# Seventy-odd residues against a fimbrial subunit: reading a minibinder interface

Let us begin with the surface that the binder covered. Our target was a fimbrial subunit from Enterobacterales, and the site ran along two stretches of strand with hydrophobic side chains between them. The starting minibinder, 69 residues long, laid two strands of its own against that surface.

The target sequence: MNKLARLIYGLTASFVFLPLNSFAIGNFLEVQFSGELLSTQCQVSATSINKKITLQNIRWQYINEHGSSAITPFTIEIEKCVQSDLNKIVKFTWESSNLVTIGNDKFLKTQGPSGVLLGLVDGDELPLTWSQAMKIGKVTTVKGEQQFNFGVYVRKPAVGDAKVGEFTGTATFKVEYE

The starting binder: MARRRDPDNYELVAARLGNGRIMIVIMPEESEDPETQRLQRELERMVENGAPIADIERVYEEIDRRERQ

Predicted structure:
């Protein structure tokens, strides 16, 4: 067995030290986990996770002619807030690694052949501020559900028209309370 | 047995990612066919969990095939 093979055995002994890069993600997850346990009882509701919102009449001819679809409203609910959570500021941070800027606005890129973009708006139909905590409201409800309004629409591509085909798009958010 | 989906409709669903984040997914409307529904939910979980692209494509193609019948 040559010198390289012995080094490989030394490295395989360090498989005990293959934390599988848990160290690379552990600090982030630990910070997020600790912060949530200490700050509030509020959480995004099971209702928000279990419901489906229908975007109706997403037609390429209309979008190409008018620039975008109508805005489809949707809500995110919080639940299980306790008395000490009342009047805390509710902040949403929306994030995506698939944003494109057109003018002063940001849009989600989608997957699929159509090339369309997605616009996300707040309850006043104003564009989201991505990757920043947005004040959306205050905690007003103890133990019950409280809803926050958003909207989504489909926009033609930055260049040219939507093409035949379907799309899939994703975004993430988190909710914090101060 | 099940009504074909409306090709002009999409749906927004949400899934928990862990670490306190929520993902929203906008995708073609779910079929009323129970078998197709199961495949669509599997596809959502595969995307959420970062499954290999080839596996995602196989499930998507089967869903598309069933929707054309």
């Amino acid at each position: 067995m040559n010198k390289l093979a012995r080094l490989i055995y030394g490295l395989t002994a360090s498989f005990v030290f293959l934390p599988l890069n848990s160290f690379a993600i552990g600090n982030f997850l630990e910070v997020q986990f600790s912060g949530e346990l200490l700050s509030t009882q509020c959480q995004v509701s099971a209702t928000s996770i279990n419901k489906k919102i229908t975007l109706q009449n997403i037609r390429w001819q209309y979008i190409n002619e008018h620039g975008s679809s109508a805005i489809t409203p949707f809500t995110i609910e919080i639940e299980k807030c306790v008395q000490s959570d009342l009047n805390k500021i509710v902040k949403f941070t929306w994030e995506s690694s698939n944003l494109v800027t057109i003018g002063n606005d940001k849009f989600l890129k989608t997957q699929g052949p159509s090339g369309v973009l997605l616009g996300l708006v707040d309850g006043d139909e104003l564009p989201l501020t991505w990757s920043q905590a947005m004040k959306i409201g205050k905690v007003t409800t103890v133990k019950g559900e409280q809803q926050f309004n958003f909207g989504v629409y489909v926009r033609k591509p930055a260049v040219g028209d939507a093409k035949v085909g379907e799309f899939t798009g994703t975004a993430t958010f988190k909710v914090e309370y101060e | 047995m099940a009504r074909r989906r409306d090709p002009d409709n999409y749906e927004l669903v949400a899934a928990r990612l862990g670490n306190g984040r929520i993902m929203i997914v906008i995708m073609p409307e779910e079929s009323e066919d129970p078998e197709t529904q199961r495949l669509q939910r599997e596809l959502e979980r595969m995307v959420e969990n970062g499954a290999p692209i080839a596996d995602i494509e196989r499930v998507y193609e089967e869903i598309d095939r069933r929707e054309r019948q």

All the structures were computed, and whether binding rose or fell was a prediction that no measurement checked. Each variant carried one substitution in the binder and was compared with the parent sequence, meaning the best design up to that point.

## 1. L12->G

The L12->G variant's predicted affinity for the target decreased sharply. In the binder's first strand, L12 had formed a backbone hydrogen bond with target I53 and rested against target F74. With glycine, no reliable bound structure emerged. Presumably the change both removed a hydrophobic anchor and loosened the strand.

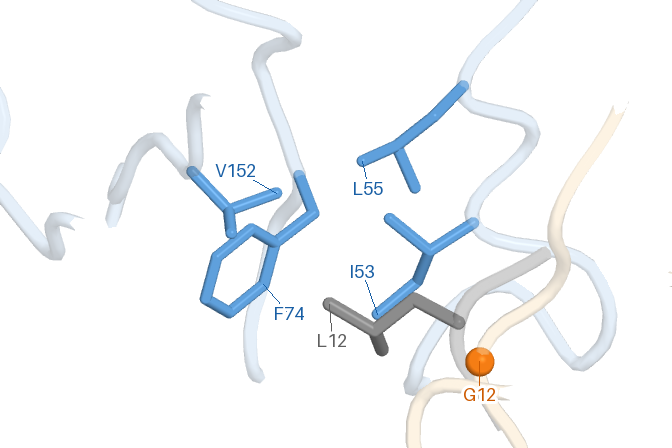
L12->G beside target I53, L55 and F74, with the old side chain gray, the new residue orange and the target's residues blue. Dashes in these pictures mark polar contacts in a single prediction; the discussion ignores those that don't recur across predictions.

## 2. I24->A

Between the parent sequence and the I24->A variant, the parent was by far the better predicted binder. In the second strand, I24 had reached target W94, L120, A171 and F173. Alanine kept the backbone pairing with target A171 but lost that packing, suggesting that a methyl group was too small for this hydrophobic pocket.

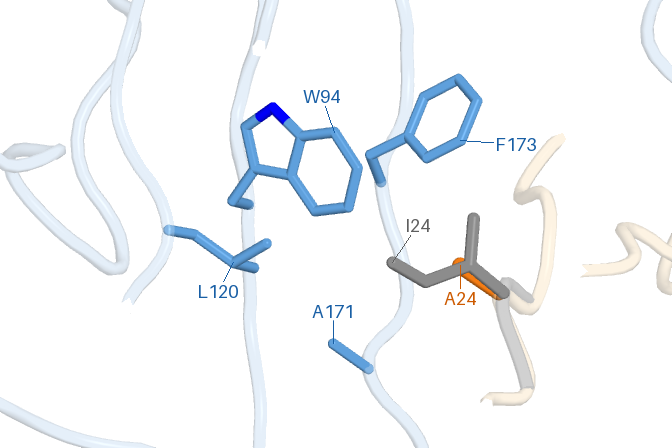
I24->A with target W94, L120, A171 and F173.

## 3. I26->L

Under I26->L, the interface was predicted to become weaker. Leucine, further along the second strand, kept contact with target L118 and the backbone bond to G169, but exchanged target F167 for I53. The binder shifted, and its first strand changed partners. Isoleucine branches close to the backbone, which may have suited this strand better.

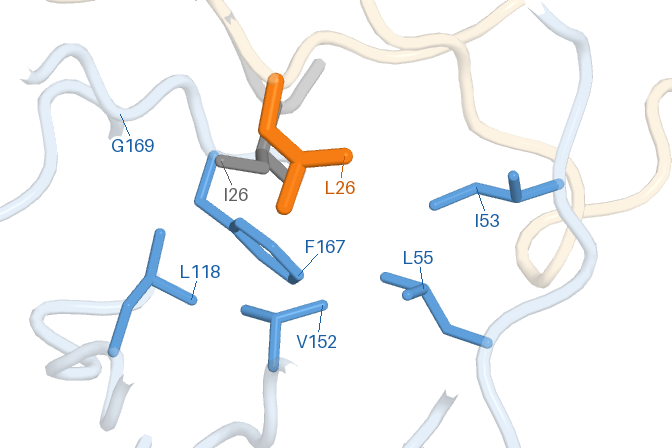
I26->L with target I53, L118, F167 and G169.

## 4. D64->S

With D64->S, predicted affinity increased, and this variant became the parent sequence. D64, in the binder's second helix, had made no lasting target contact, and serine only grazed target Q111. Elsewhere, binder S31 and E32 gained hydrogen bonds to target E166. Removing a negative charge may have helped the binder settle there, though the local contacts did not explain the gain.

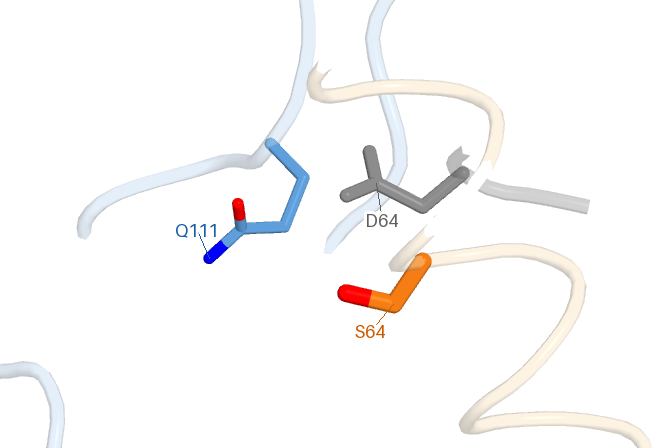
D64->S near target Q111, with the old binder superimposed on the new pose.

## 5. Y10->L

Of the parent sequence and the Y10->L variant, the parent was expected to bind much better. In the first strand, Y10 had lain against target L55, I58, E166 and F167 and hydrogen-bonded to the F167 backbone. The leucine variant could not be placed with confidence. Tyrosine's broad ring and hydroxyl probably tied the two sides of the site together in a way leucine could not.

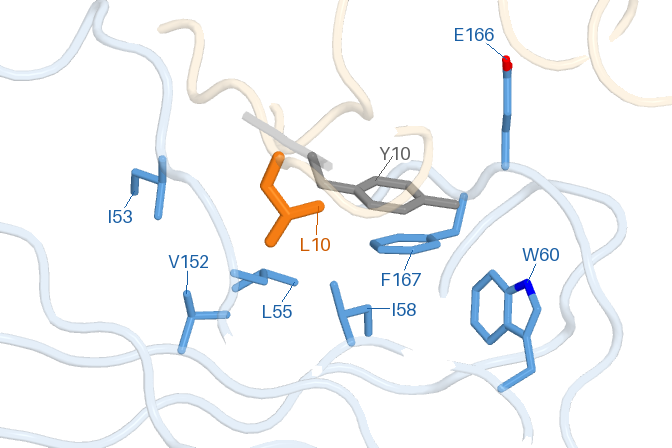
Y10->L with target L55, I58, E166 and F167.

## 6. I22->Y

Under I22->Y, the modelled interface became neither stronger nor weaker, so the parent sequence stayed. In the second strand, I22 had contacted target V44 and F173. Tyrosine kept both, added target I49 and V175, and hydrogen-bonded to the V44 backbone, while binder M23 lost target T172. The ring fitted in this arrangement, without a net benefit.

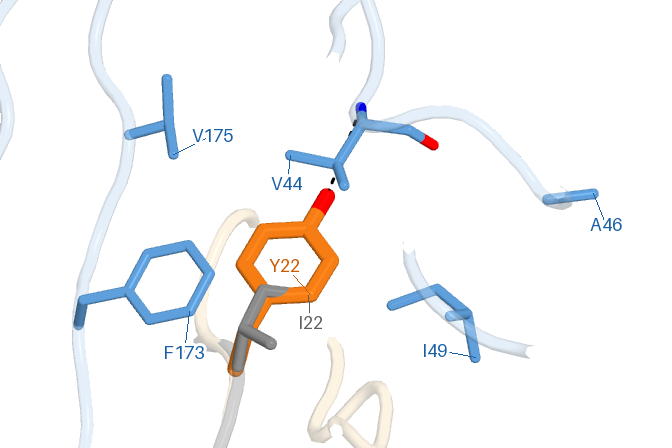
I22->Y with target V44, I49, F173 and V175.

## 7. I24->V

The I24->V variant's predicted affinity was maintained, and the substitution was not carried forward. Valine gave up packing with target L120 and A171 but retained W94, F173 and the backbone bonds. Recall the alanine here: together, the results suggested that a branched hydrophobic side chain reaching those aromatic residues was enough.

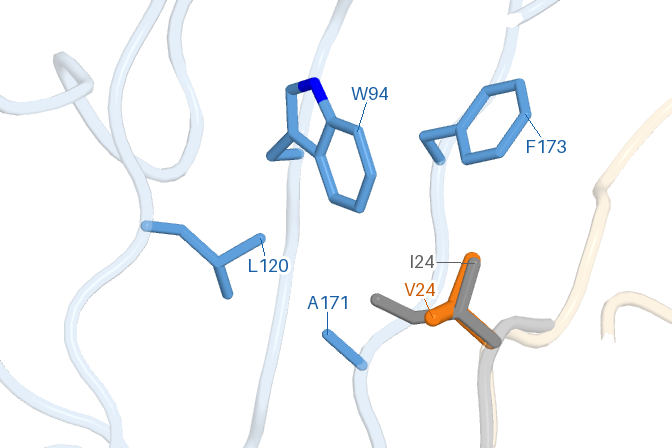
I24->V with target W94, L120, A171 and F173.

## 8. R4->N

Neither the parent sequence nor the R4->N variant was the better predicted binder, so the parent remained. This position lay in the binder's opening loop, where neither arginine nor asparagine held a consistent target contact. Its charge apparently mattered little.

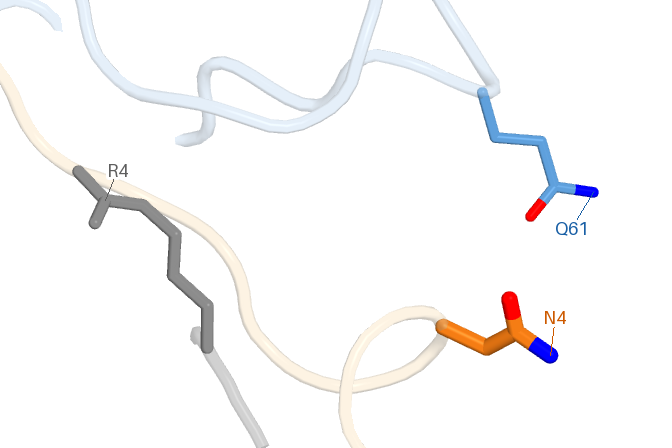
R4->N and target Q61, with the old binder superimposed on the new pose.

## 9. P28->E

Under P28->E, the interface was predicted to become far weaker. P28, at the end of the second strand, had rested against target E166, and the variant gave no dependable complex. Glutamate would have put one negative charge beside another while removing proline's backbone restraint; either could have been responsible.

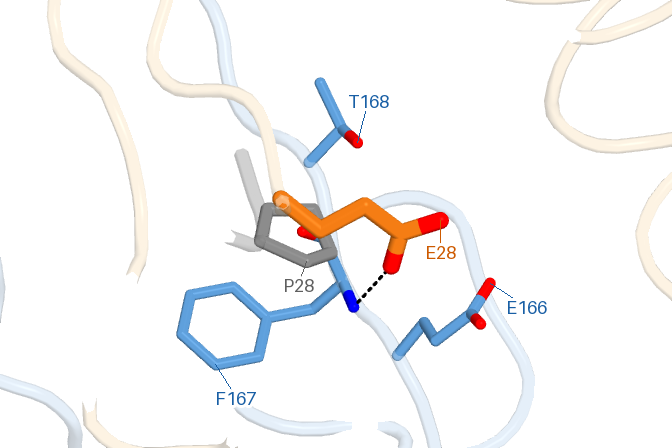
P28->E with target E166, F167 and T168.

## 10. A14->G

Predicted affinity rose with A14->G, and this variant became the parent sequence. In the first strand, alanine had only brushed target I49, whereas glycine made backbone hydrogen bonds with target I49 and N50. The strand also changed register, with binder D8 now paired to target L55 and binder Y10 to target I53.

A similar shift had accompanied I26->L, so register alone was an unlikely explanation. More plausibly, losing the methyl group let the backbones approach closely enough to extend their pairing.

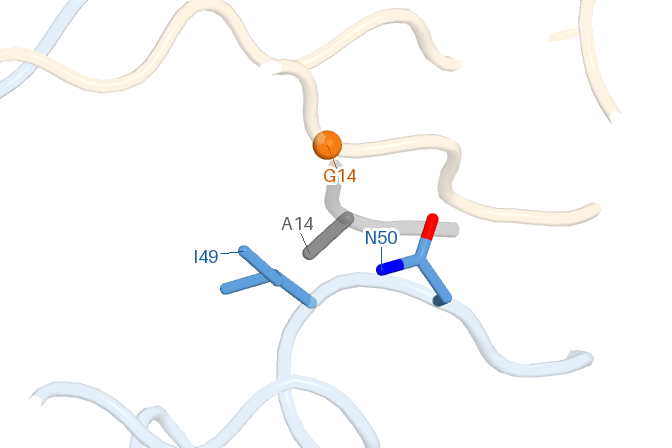
A14->G with target I49 and N50.

## 11. N9->R

Of the parent sequence and the N9->R variant, the better predicted binder was the variant, which took over as parent. Asparagine, early in the first strand, had hydrogen-bonded to target T54; arginine merely skimmed target I53 and T54. Elsewhere, binder I26 gained target L55, and binder R68 gained target Q111. Arginine's own contacts did not account for the result, so its effect may have been indirect.

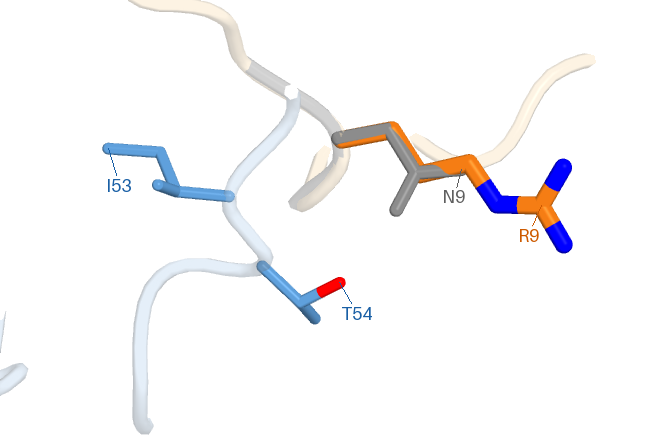
N9->R with target I53 and T54.

## 12. R21->T

Under R21->T, the computed interface became much weaker. From the loop before the second strand, R21 had lain along target T172 and K174. Threonine kept only T172, and binder I24 and I26 lost hydrophobic contacts further along. Arginine's length may have helped seat the strand; its salt bridge to target E95 in the starting design was already absent from this parent.

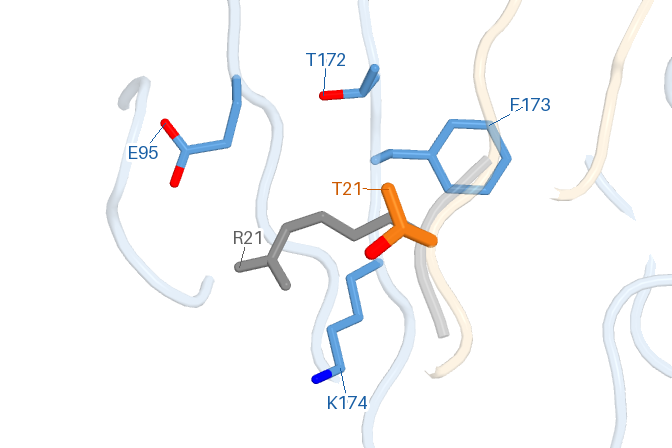
R21->T with target E95, T172, F173 and K174.

## 13. I22->Y

On the current parent sequence, I22->Y lowered predicted affinity steeply. Tyrosine again reached target V175 and the V44 backbone, but this time lacked the contact with target I49 that isoleucine had. Binder R16 lost its bond to target V44, and binder I26 lost target I53 and L55. The same substitution had been neutral earlier, so the rearranged interface perhaps left less room for the ring.

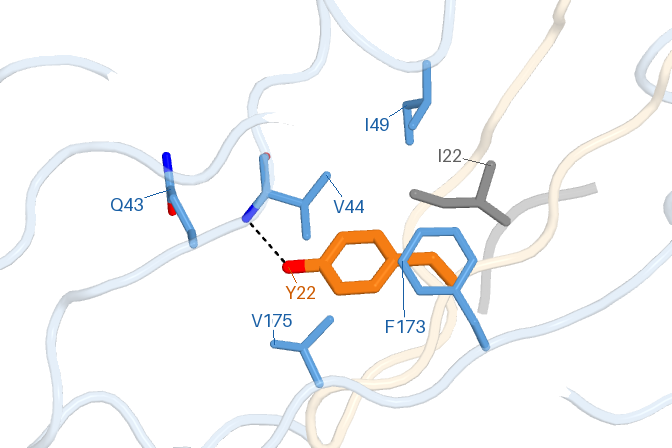
I22->Y with target V44, I49, F173 and V175.

## 14. I22->K

Between the parent sequence and the I22->K variant, the prediction strongly favored the parent. Isoleucine had sat among target V44, I49 and F173, and with lysine the binder found no convincing placement. Burying a charge among those nonpolar side chains was probably too costly.

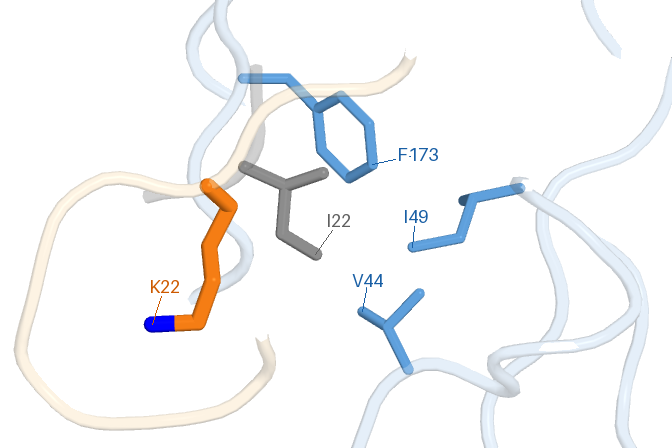
I22->K with target V44, I49 and F173, the variant overlaid on the earlier design's pose.

## 15. R21->S

Under R21->S, the interface was expected to weaken greatly. Where arginine had rested along target T172 and K174, serine made only glancing contact with target F173 and K174. Binder I22 and I26 also lost packing. As with threonine, a short polar side chain seemed unable to replace arginine's reach.

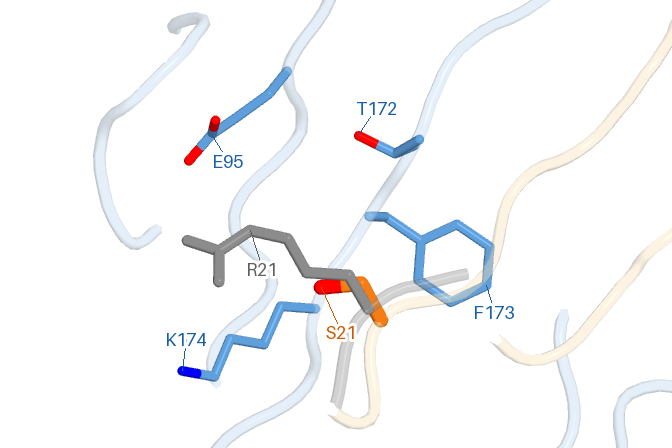
R21->S with target E95, T172, F173 and K174.

## 16. V13->H

The V13->H variant's predicted affinity fell a long way. In the first strand, valine and histidine alike scarcely met target I49 and N50, so the local contacts offered no explanation. Binder I24 did lose its bond to target T170, and binder I26 lost target I53 and L55. Valine's preference for strands may have supported the binder's shape.

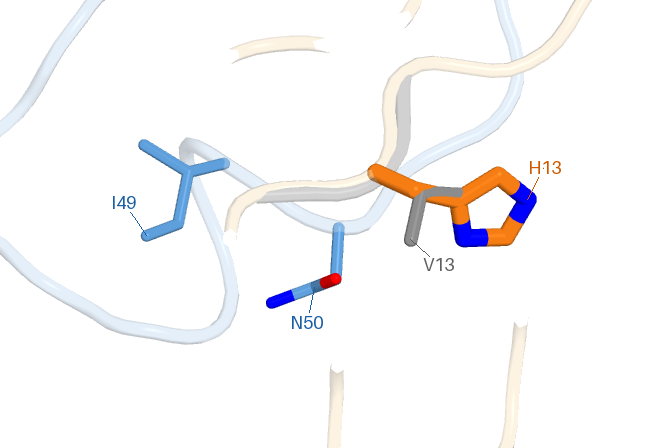
V13->H with target I49 and N50.

## 17. L12->V

Of the parent sequence and the L12->V variant, the parent was much the better predicted binder. In the new register, L12 had nestled against target K51 and I53. Valine kept the backbone bond to K51 but lost the packing, and binder G14 lost its pairing with target I49. Together with the glycine result, this suggested that the position needed leucine's length.

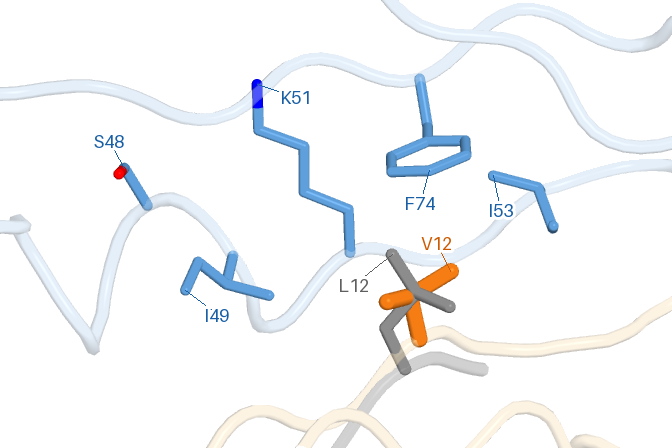
L12->V with target I49, K51, I53 and F74.

## What this target wants from a binder

The best design combined D64->S, A14->G and N9->R, and was predicted to bind far better than the starting one, with a confidently modelled interface.

The final binder: MARRRDPDRYELVGARLGNGRIMIVIMPEESEDPETQRLQRELERMVENGAPIADIERVYEEISRRERQ

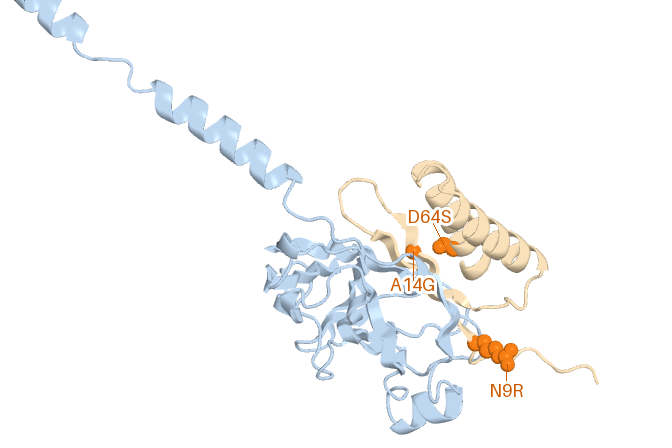
The whole final complex, with the target pale blue, the binder pale orange and the side chains that differ from the start as orange spheres.

The predictions favored two binder strands paired with the target's backbone, one along I49 to L55 and the other along G169 to F173. In the binder's first strand, they favored tyrosine at 10 for packing and hydrogen bonding, leucine at 12 for reach, valine at 13, and glycine at 14, where the backbones met.

Along the second strand, they favored branched hydrophobic side chains: isoleucine at 22 and 26, and isoleucine or, on an earlier parent, valine at 24. Arginine at 21 and proline at 28 flanked this run. Arginine at 9 and serine at 64 were also preferred, for less clear reasons.

The predictions argued against shortening binder positions 12 or 21, shrinking 24 to alanine, burying a charge at 22, or placing an acidic residue at 28 beside target E166. They also cautioned against assuming that a ring tolerated at 22 would still fit once the interface had shifted.